# Mutating a minibinder against a DUF4251 protein

The target is a DUF4251 domain-containing protein from Weeksellaceae, possibly a single domain of it.

Target sequence: MKNTLLVLLIALFTVAGCRSDNADDIQRIDQVVSIYIDSLGLDMLNSNIPGSYISVAMNDVEGLTDNAPVPVNLKKDADTVSYIQYIAGARRIAVSTSPDNTSLYRSTIALNMRRQVNDSTQAVTNDTLVLNYTHTPQLFQLSSALYNGVPVFTKTEGQPNVIKISK

Its binding site spans strands and loops that mix hydrophobic, polar and charged side chains.

Starting 70-residue minibinder: MNAENYAELMELMAEWVKWVEIRKLEDSYEVYVKLKEPDGRVTRNVLPTKEDAFDYIWVHLREVRREAQQ

Backbone model:
């Protein structure tokens, strides 16, 4: 039985038939967003830079538990600039449903960010990110975002989802 | 992905997934997920790394489970 688990894992990933027959029914997912934060050009998400954030936490404002943590996935782009990759984790609250099967969803995320001001003082910033999604049978897509109530993203089809915040 | 989340992913796939296909593109991974009946949805996403692809599938299936429990 030594290879039975490996075969089951491979079978789960390779049991595909002719999926091209179903292409018209495929829902496209376009929800991943990259969030950059700078202050006067300083990469605030690179903890190796003096004056940048030394910690970043995200919490689901609409979460069912106290704090309701959302995973923070810090990455660097090809130019070594840091960003948060957000896929999901905060609840998506239904805002509306229209007769044409279009539904609007919203996630609200609290960001708590700490930076070292000097040897004895840390500053804490509490910000709010609102993510608005459009859902149809054919598409689930980030359509807009607000940061502290200010619009920071509006979807341009064919473009990656990028939020740039200047502090 | 830690071992606990990977174990949950395997359980979710066994419960909800008919098939998954992950294709390596030039700079990314194309991911299709076909859910079992009666849901039957097929979704397509494109992720930068293989680890991101597995993270996406995990999050997607957790949402599918949550929707089914309502």
């Amino acid at each position: 039985m030594k290879n039975t688990l490996l075969v089951l894992l491979i079978a789960l990933f390779t049991v595909a038939g002719c999926r091209s027959d179903n292409a018209d029914d495929i829902q496209r997912i376009d929800q991943v967003v990259s969030i950059y934060i700078d202050s006067l050009g300083l990469d605030m998400l690179n903890s190796n830079i003096p004056g940048s954030y030394i910690s970043v936490a995200m919490n689901d404002v609409e979460g069912l538990t106290d704090n309701a943590p959302v995973p923070v996935n810090l990455k660097k782009d090809a130019d070594t600039v840091s960003y948060i990759q957000y896929i999901a984790g905060a609840r998506r609250i239904a805002v509306s449903t229209s007769p044409d099967n279009t539904s609007l969803y919203r996630s609200t995320i609290a960001l708590n960010m700490r930076r070292q001001v000097n040897d004895s003082t840390q500053a804490v910033t509490n910000d709010t990110l609102v993510l608005n999604y459009t859902h149809t049978p054919q598409l689930f897509q980030l359509s807009s975002a607000l940061y502290n109530g200010v619009p920071v993203f509006t979807k341009t089809e064919g473009q990656p989802n990028v939020i740039k915040i200047s502090k | 992905m830690n071992a606990e989340n990977y174990a949950e992913l395997m359980e979710l796939m066994a419960e909800w997934v008919k098939w998954v296909e992950i294709r390596k593109l030039e700079d990314s991974y194309e991911v299709y997920v076909k859910l079992k009946e009666p849901d039957g949805r097929v979704t397509r996403n494109v992720l930068p790394t293989k680890e991101d692809a597995f993270d996406y599938i995990w999050v997607h299936l957790r949402e599918v489970r949550r929707e089914a429990q309502q």

Every structure and outcome here is a computed prediction, with nothing measured in a laboratory. Each design mutates the current lead, the best binder so far. Residues belong to the binder unless marked as the target's.

## Valine 42 to leucine

Could valine 42 to leucine weaken the interaction with the target?

Result: Unlikely; it is predicted to strengthen it, and this design becomes the current lead. Either residue, in strand 3, rests against target Ile26 and makes a backbone hydrogen bond with target Gln27. The longer leucine may fit that hydrophobic neighbour more snugly.

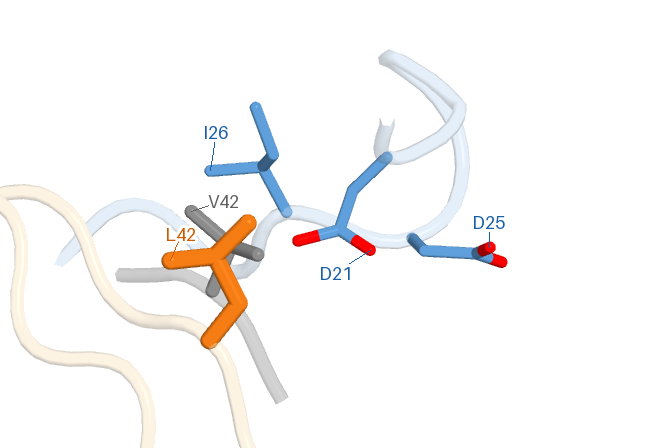
Valine 42 to leucine, old side chain gray and new orange, with target Asp21, Asp25 and Ile26 in blue. These views use one predicted model apiece and draw its polar contacts as dashes; the description keeps to bonds found in a majority of the models.

## Methionine 10 to leucine, threonine 43 to valine

Will these mutations let the binder engage the target more strongly?

Result: No, far less strongly, by prediction. Met10 in helix 1 grazes target Leu5 and Leu8, while Thr43 in strand 3 lies against target Ile29. The variant cannot be placed reliably, and this pair alone cannot show which mutation is responsible.

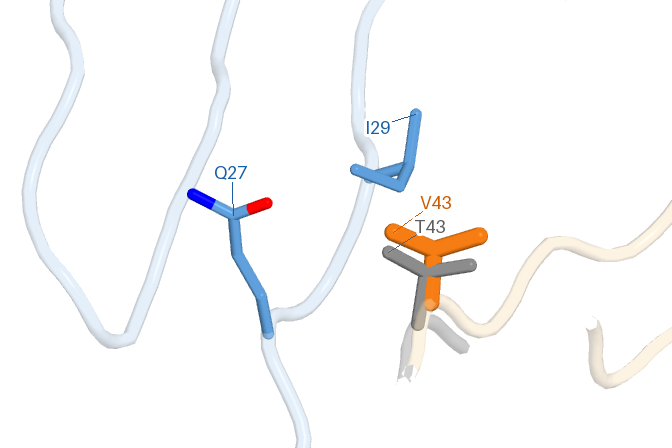
Threonine 43 to valine, with target Gln27 and Ile29.

## Aspartate 52 to glutamine

Would the aspartate 52 to glutamine variant bind less well than the current lead?

Result: Yes, it is expected to bind less well. Asp52 in helix 2 forms a salt bridge with target Lys75 and a hydrogen bond to target Gln85. Neutral Gln52 touches target Gln85 and hydrogen-bonds to target Tyr83. Glu51 takes over the salt bridge, apparently without making up the loss.

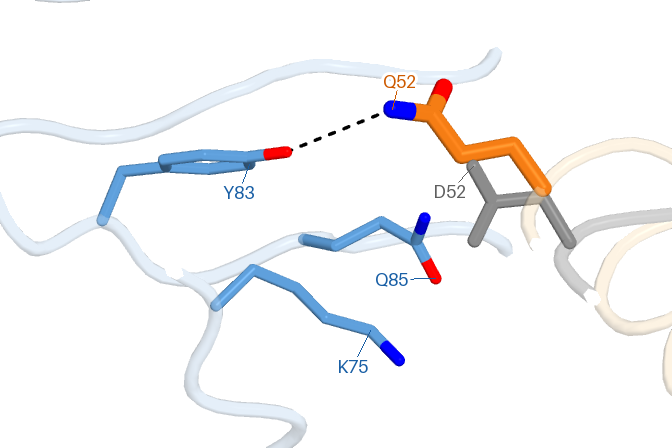
Aspartate 52 to glutamine, with target Lys75, Tyr83 and Gln85.

## Phenylalanine 54 to methionine

Is the phenylalanine 54 to methionine variant a weaker or stronger partner?

Result: Apparently neither, as modelled, so the current lead stays. Phe54 in helix 2 meets target Leu6 and Leu9, whereas Met54 makes no lasting contact, suggesting that this packing contributes little.

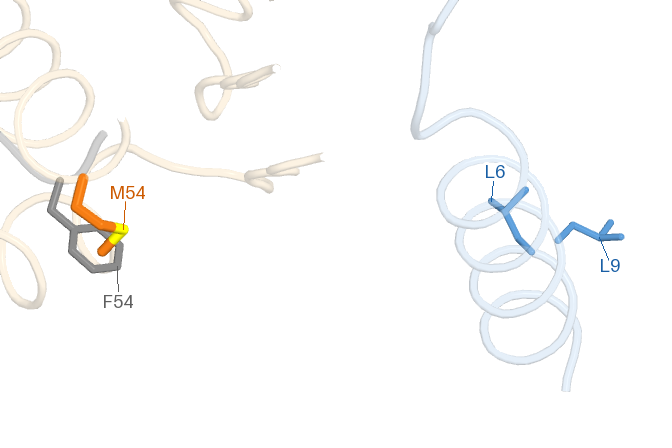
Phenylalanine 54 to methionine, with target Leu6 and Leu9.

## Valine 20 to glutamate

Which better describes the valine 20 to glutamate variant: a stronger binder than the current lead, or a weaker one?

Result: A far weaker one in the prediction, with no dependable placement. Val20 in strand 1 only brushes target Phe13, too little to explain the loss. Valine's strand-favouring shape may instead support the binder's fold.

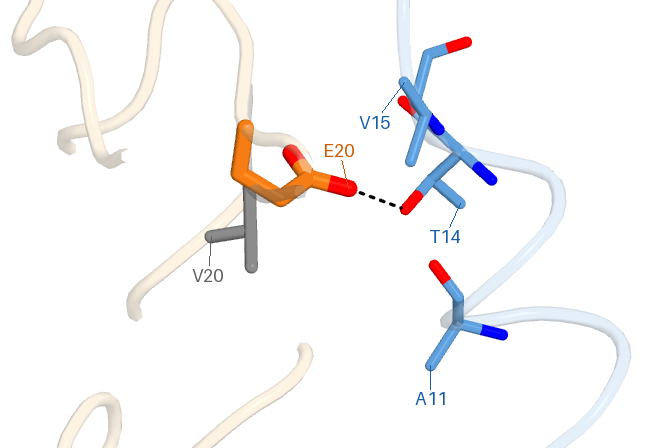
Valine 20 to glutamate, with target Ala11, Thr14 and Val15.

## Leucine 9 to isoleucine, valine 20 to leucine, leucine 47 to tryptophan

Could these mutations weaken the interaction?

Result: Yes, predicted binding falls sharply, leaving the complex uncertain. Beforehand, Leu9 in helix 1 has no stable target contact, Val20 skims target Phe13, and Leu47 in strand 3 skims target Val32. The new shapes might disturb the binder's own packing, but no single mutation can be blamed.

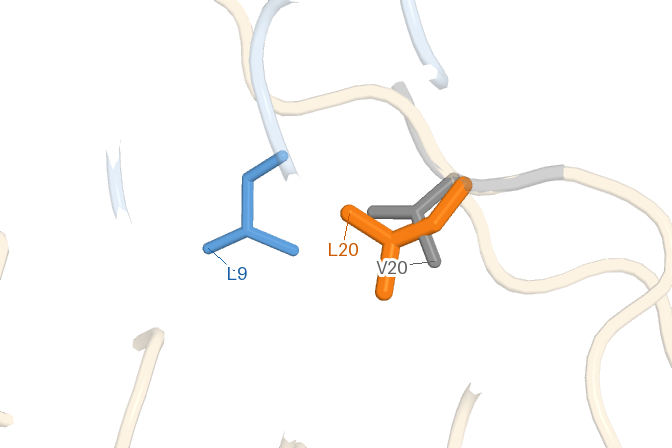
Valine 20 to leucine, overlaid on the earlier design's pose, with target Leu9.

## Threonine 43 to valine

Will threonine 43 to valine alone let the binder engage more strongly?

Result: No, computed binding is far weaker, even with Met10 intact. Thr43 contacts target Ile29, but the variant finds no convincing position. Valine is similar in size yet lacks threonine's hydroxyl, so that polar group may matter.

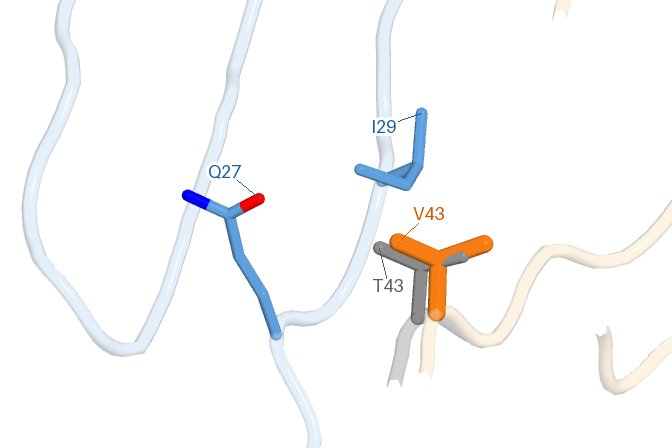
Threonine 43 to valine, with target Gln27 and Ile29.

## Glutamate 63 to serine

Would the glutamate 63 to serine variant bind less well than the current lead?

Result: Yes, much less well by prediction, with no clear binding arrangement. Glu63 in helix 2 lightly touches target Ala90 and Arg92. Short, neutral serine may lose reach toward that loop or destabilize the helix.

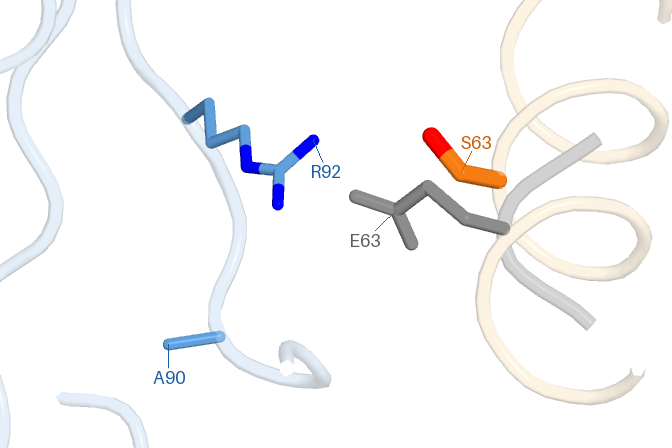
Glutamate 63 to serine, with target Ala90 and Arg92.

## Tyrosine 56 to isoleucine

Is the tyrosine 56 to isoleucine variant a weaker or stronger partner?

Result: Far weaker, it appears from the prediction, and its placement is unreliable. Tyr56 in helix 2 leans on target Ile87, and a smaller, branched side chain probably cannot replace its broad ring.

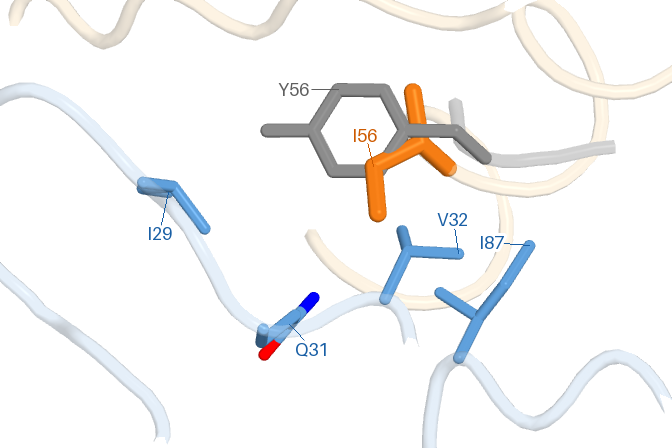
Tyrosine 56 to isoleucine, with target Ile29, Gln31, Val32 and Ile87.

## Glutamate 21 to aspartate, isoleucine 22 to valine, valine 59 to isoleucine

Which better describes this variant: a stronger binder or a weaker one?

Result: Neither; predicted binding is equivalent, and the mutations are not kept. In strand 1, position 21 loses packing with target Phe13 and a salt bridge with target Arg19, while position 22 stops grazing that phenylalanine. In helix 2, Ile59 keeps valine's contacts with target Ile87 and Ala88. The effects may be small or may cancel.

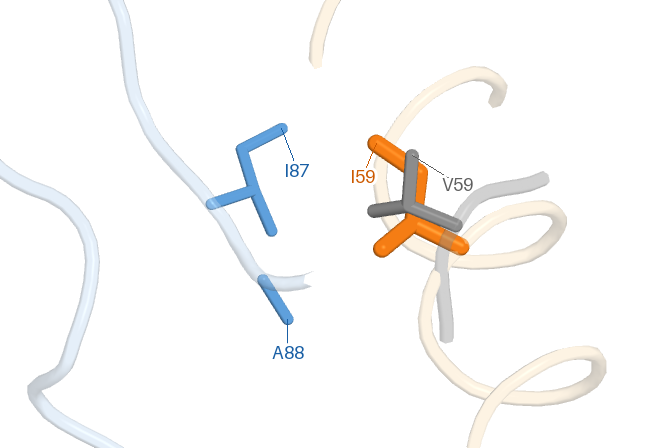
Valine 59 to isoleucine, with target Ile87 and Ala88.

## Aspartate 52 to asparagine

Could aspartate 52 to asparagine weaken the interaction?

Result: Yes, a large loss is expected, and no trustworthy complex emerges. Asparagine resembles aspartate but cannot form its salt bridge with target Lys75. Both neutral replacements lose ground, suggesting that charge matters, though the contacts do not explain why asparagine fares worse.

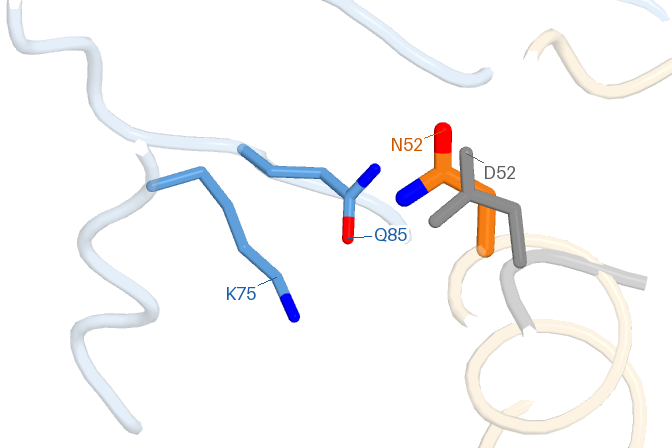
Aspartate 52 to asparagine, with target Lys75 and Gln85.

## Aspartate 55 to glutamate

Will aspartate 55 to glutamate let the binder engage more strongly?

Result: Yes, more strongly as modelled, making this the current lead. Asp55 in helix 2 scarcely reaches target Asn73 and Ile87. One carbon longer, Glu55 hydrogen-bonds to the former and packs against the latter, which seems to outweigh Val59 losing contact with target Ile87.

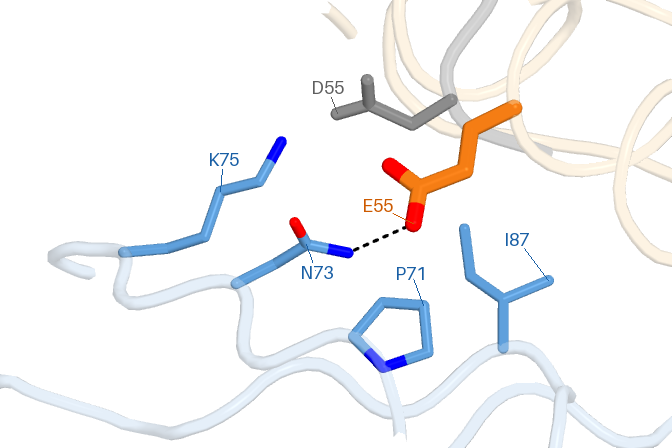
Aspartate 55 to glutamate, with target Pro71, Asn73, Lys75 and Ile87.

## Proline 48 to aspartate, glutamate 63 to histidine

Would this variant bind less well than the current lead?

Result: No, it is predicted to bind far better, and both mutations carry forward. Loop position 48 stays peripheral, brushing target Gln85 and now also target Tyr83. Where Glu63 only grazes target Arg92, His63 nestles against target Gly89 and Arg92 and hydrogen-bonds to the glycine's backbone. That plausibly helps, although neither mutation is tested alone.

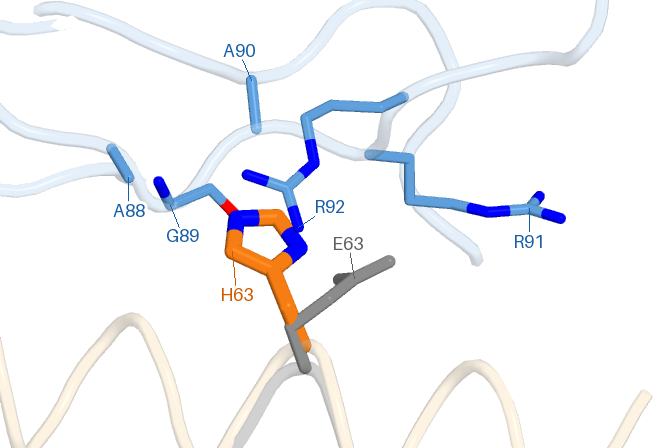
Glutamate 63 to histidine, with target Ala88 through Arg92.

## Arginine 23 to glutamine, leucine 42 to glutamate, tryptophan 58 to lysine

Is this variant a weaker or stronger partner?

Result: Much weaker, as computed, with no settled position on the target. Arg23 in strand 1 has no persistent contact, but Leu42 covers target Ile26, and Trp58 in helix 2 covers target Pro71. Charges probably suit those nonpolar surfaces poorly, though the individual effects are unknown.

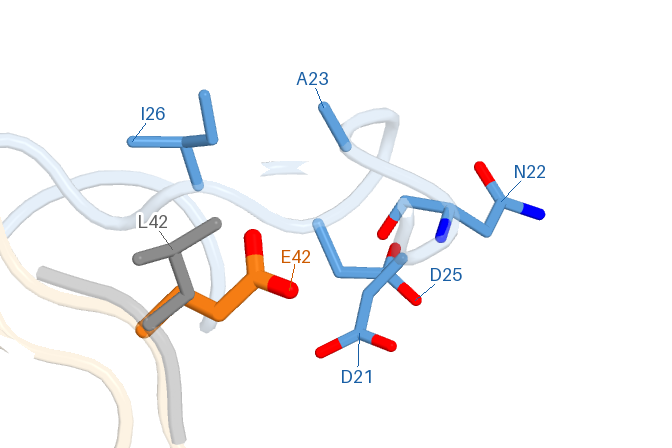
Leucine 42 to glutamate, overlaid on the earlier design's pose, with target Asp21, Asp25 and Ile26.

## Methionine 10 to isoleucine, glutamate 21 to glutamine, asparagine 45 to isoleucine

Which better describes this variant: a stronger binder or a weaker one?

Result: A stronger binder by prediction, and it becomes the current lead. Positions 10 and 21 hold no consistent target contact before or after. In strand 3, Ile45 meets target Ile29 as Asn45 does, perhaps with a better hydrophobic match, and Asp52 gains contact with target Ile87. The credit belongs to the set.

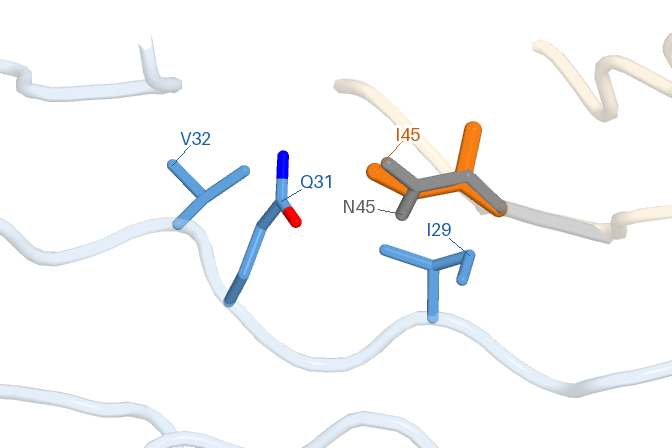
Asparagine 45 to isoleucine, with target Ile29, Gln31 and Val32.

## Tryptophan 58 to isoleucine, histidine 63 to aspartate, arginine 66 to asparagine

Could these helix 2 mutations weaken the interaction?

Result: Yes, they are predicted to weaken it. Ile58 loses target Pro71, and Asp63 trades histidine's packing and hydrogen bond for a salt bridge with target Arg92. Asn66 removes a like-charge pairing with target Arg91, but also the packing there. The binder shifts, parting Glu55 from target Pro71 and Val59 from target Gly89. Better charge matching seemingly cannot repay the lost fit.

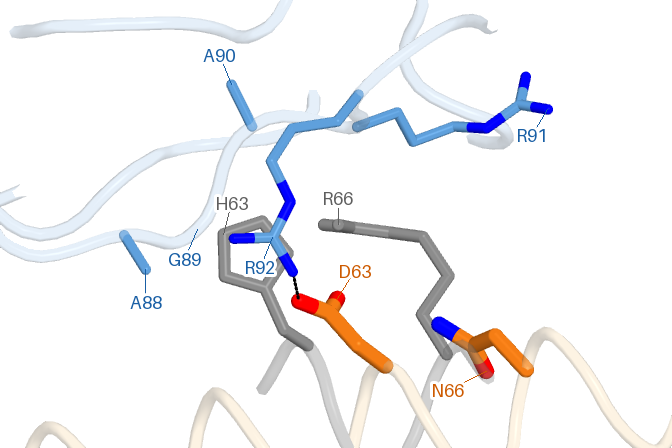
Histidine 63 to aspartate and arginine 66 to asparagine, with target Ala88 through Arg92.

## Arginine 44 to tyrosine, isoleucine 45 to tyrosine

Will these mutations let the binder engage more strongly?

Result: No, modelled binding is far weaker, and the arrangement is unresolved. Arg44 makes backbone hydrogen bonds with target Gln27 and Ile29, while Ile45 presses on the latter. Two bulky rings may disrupt this strand pairing, though either could be responsible.

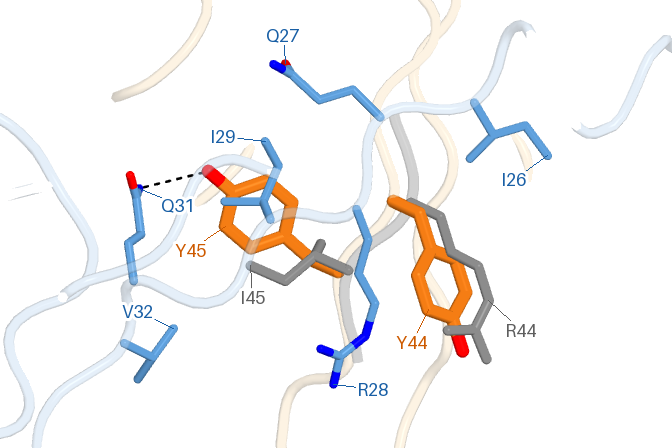
Arginine 44 to tyrosine and isoleucine 45 to tyrosine, with target Ile26 through Ile29, Gln31 and Val32.

## The final design and what the target wants

The best design overall, predicted to bind far better than the start, carries Ile10, Gln21, Leu42, Ile45, Asp48, Glu55 and His63.

Final sequence: MNAENYAELIELMAEWVKWVQIRKLEDSYEVYVKLKEPDGRLTRIVLDTKEDAFEYIWVHLRHVRREAQQ

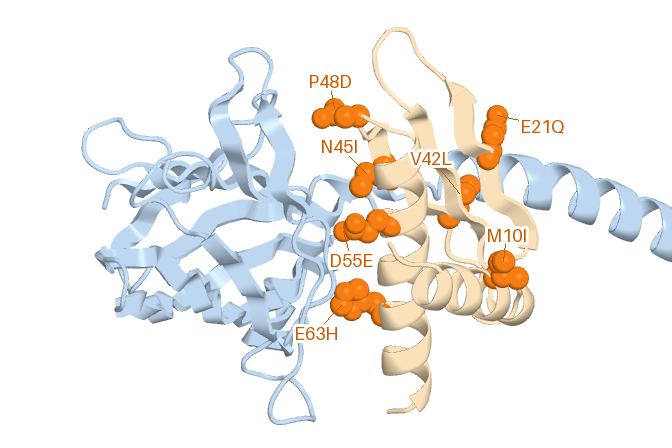
The final complex, target pale blue and binder pale orange, with side chains that differ from the start as orange spheres.

The predictions favor a binder whose strand 3 pairs with the backbone of target Gln27 and Ile29 through positions 42 and 44. Leu42 and Tyr32 offer nonpolar surface to target Ile26, while Thr43 and Ile45 meet target Ile29.

Along helix 2, they favor a negative charge at 52 for target Lys75, glutamate's reach at 55 for target Asn73, and an aromatic ring at 56 for target Ile87. Trp58 on target Pro71, and Val59 and His63 around target Gly89, complete the surface, though their evidence comes from combined mutations.

They argue against neutral amides at 52, valine at 43, isoleucine at 56, serine at 63 and glutamate at 20. More tentatively, they also discourage charges at 42 and 58 and paired bulky rings at 44 and 45.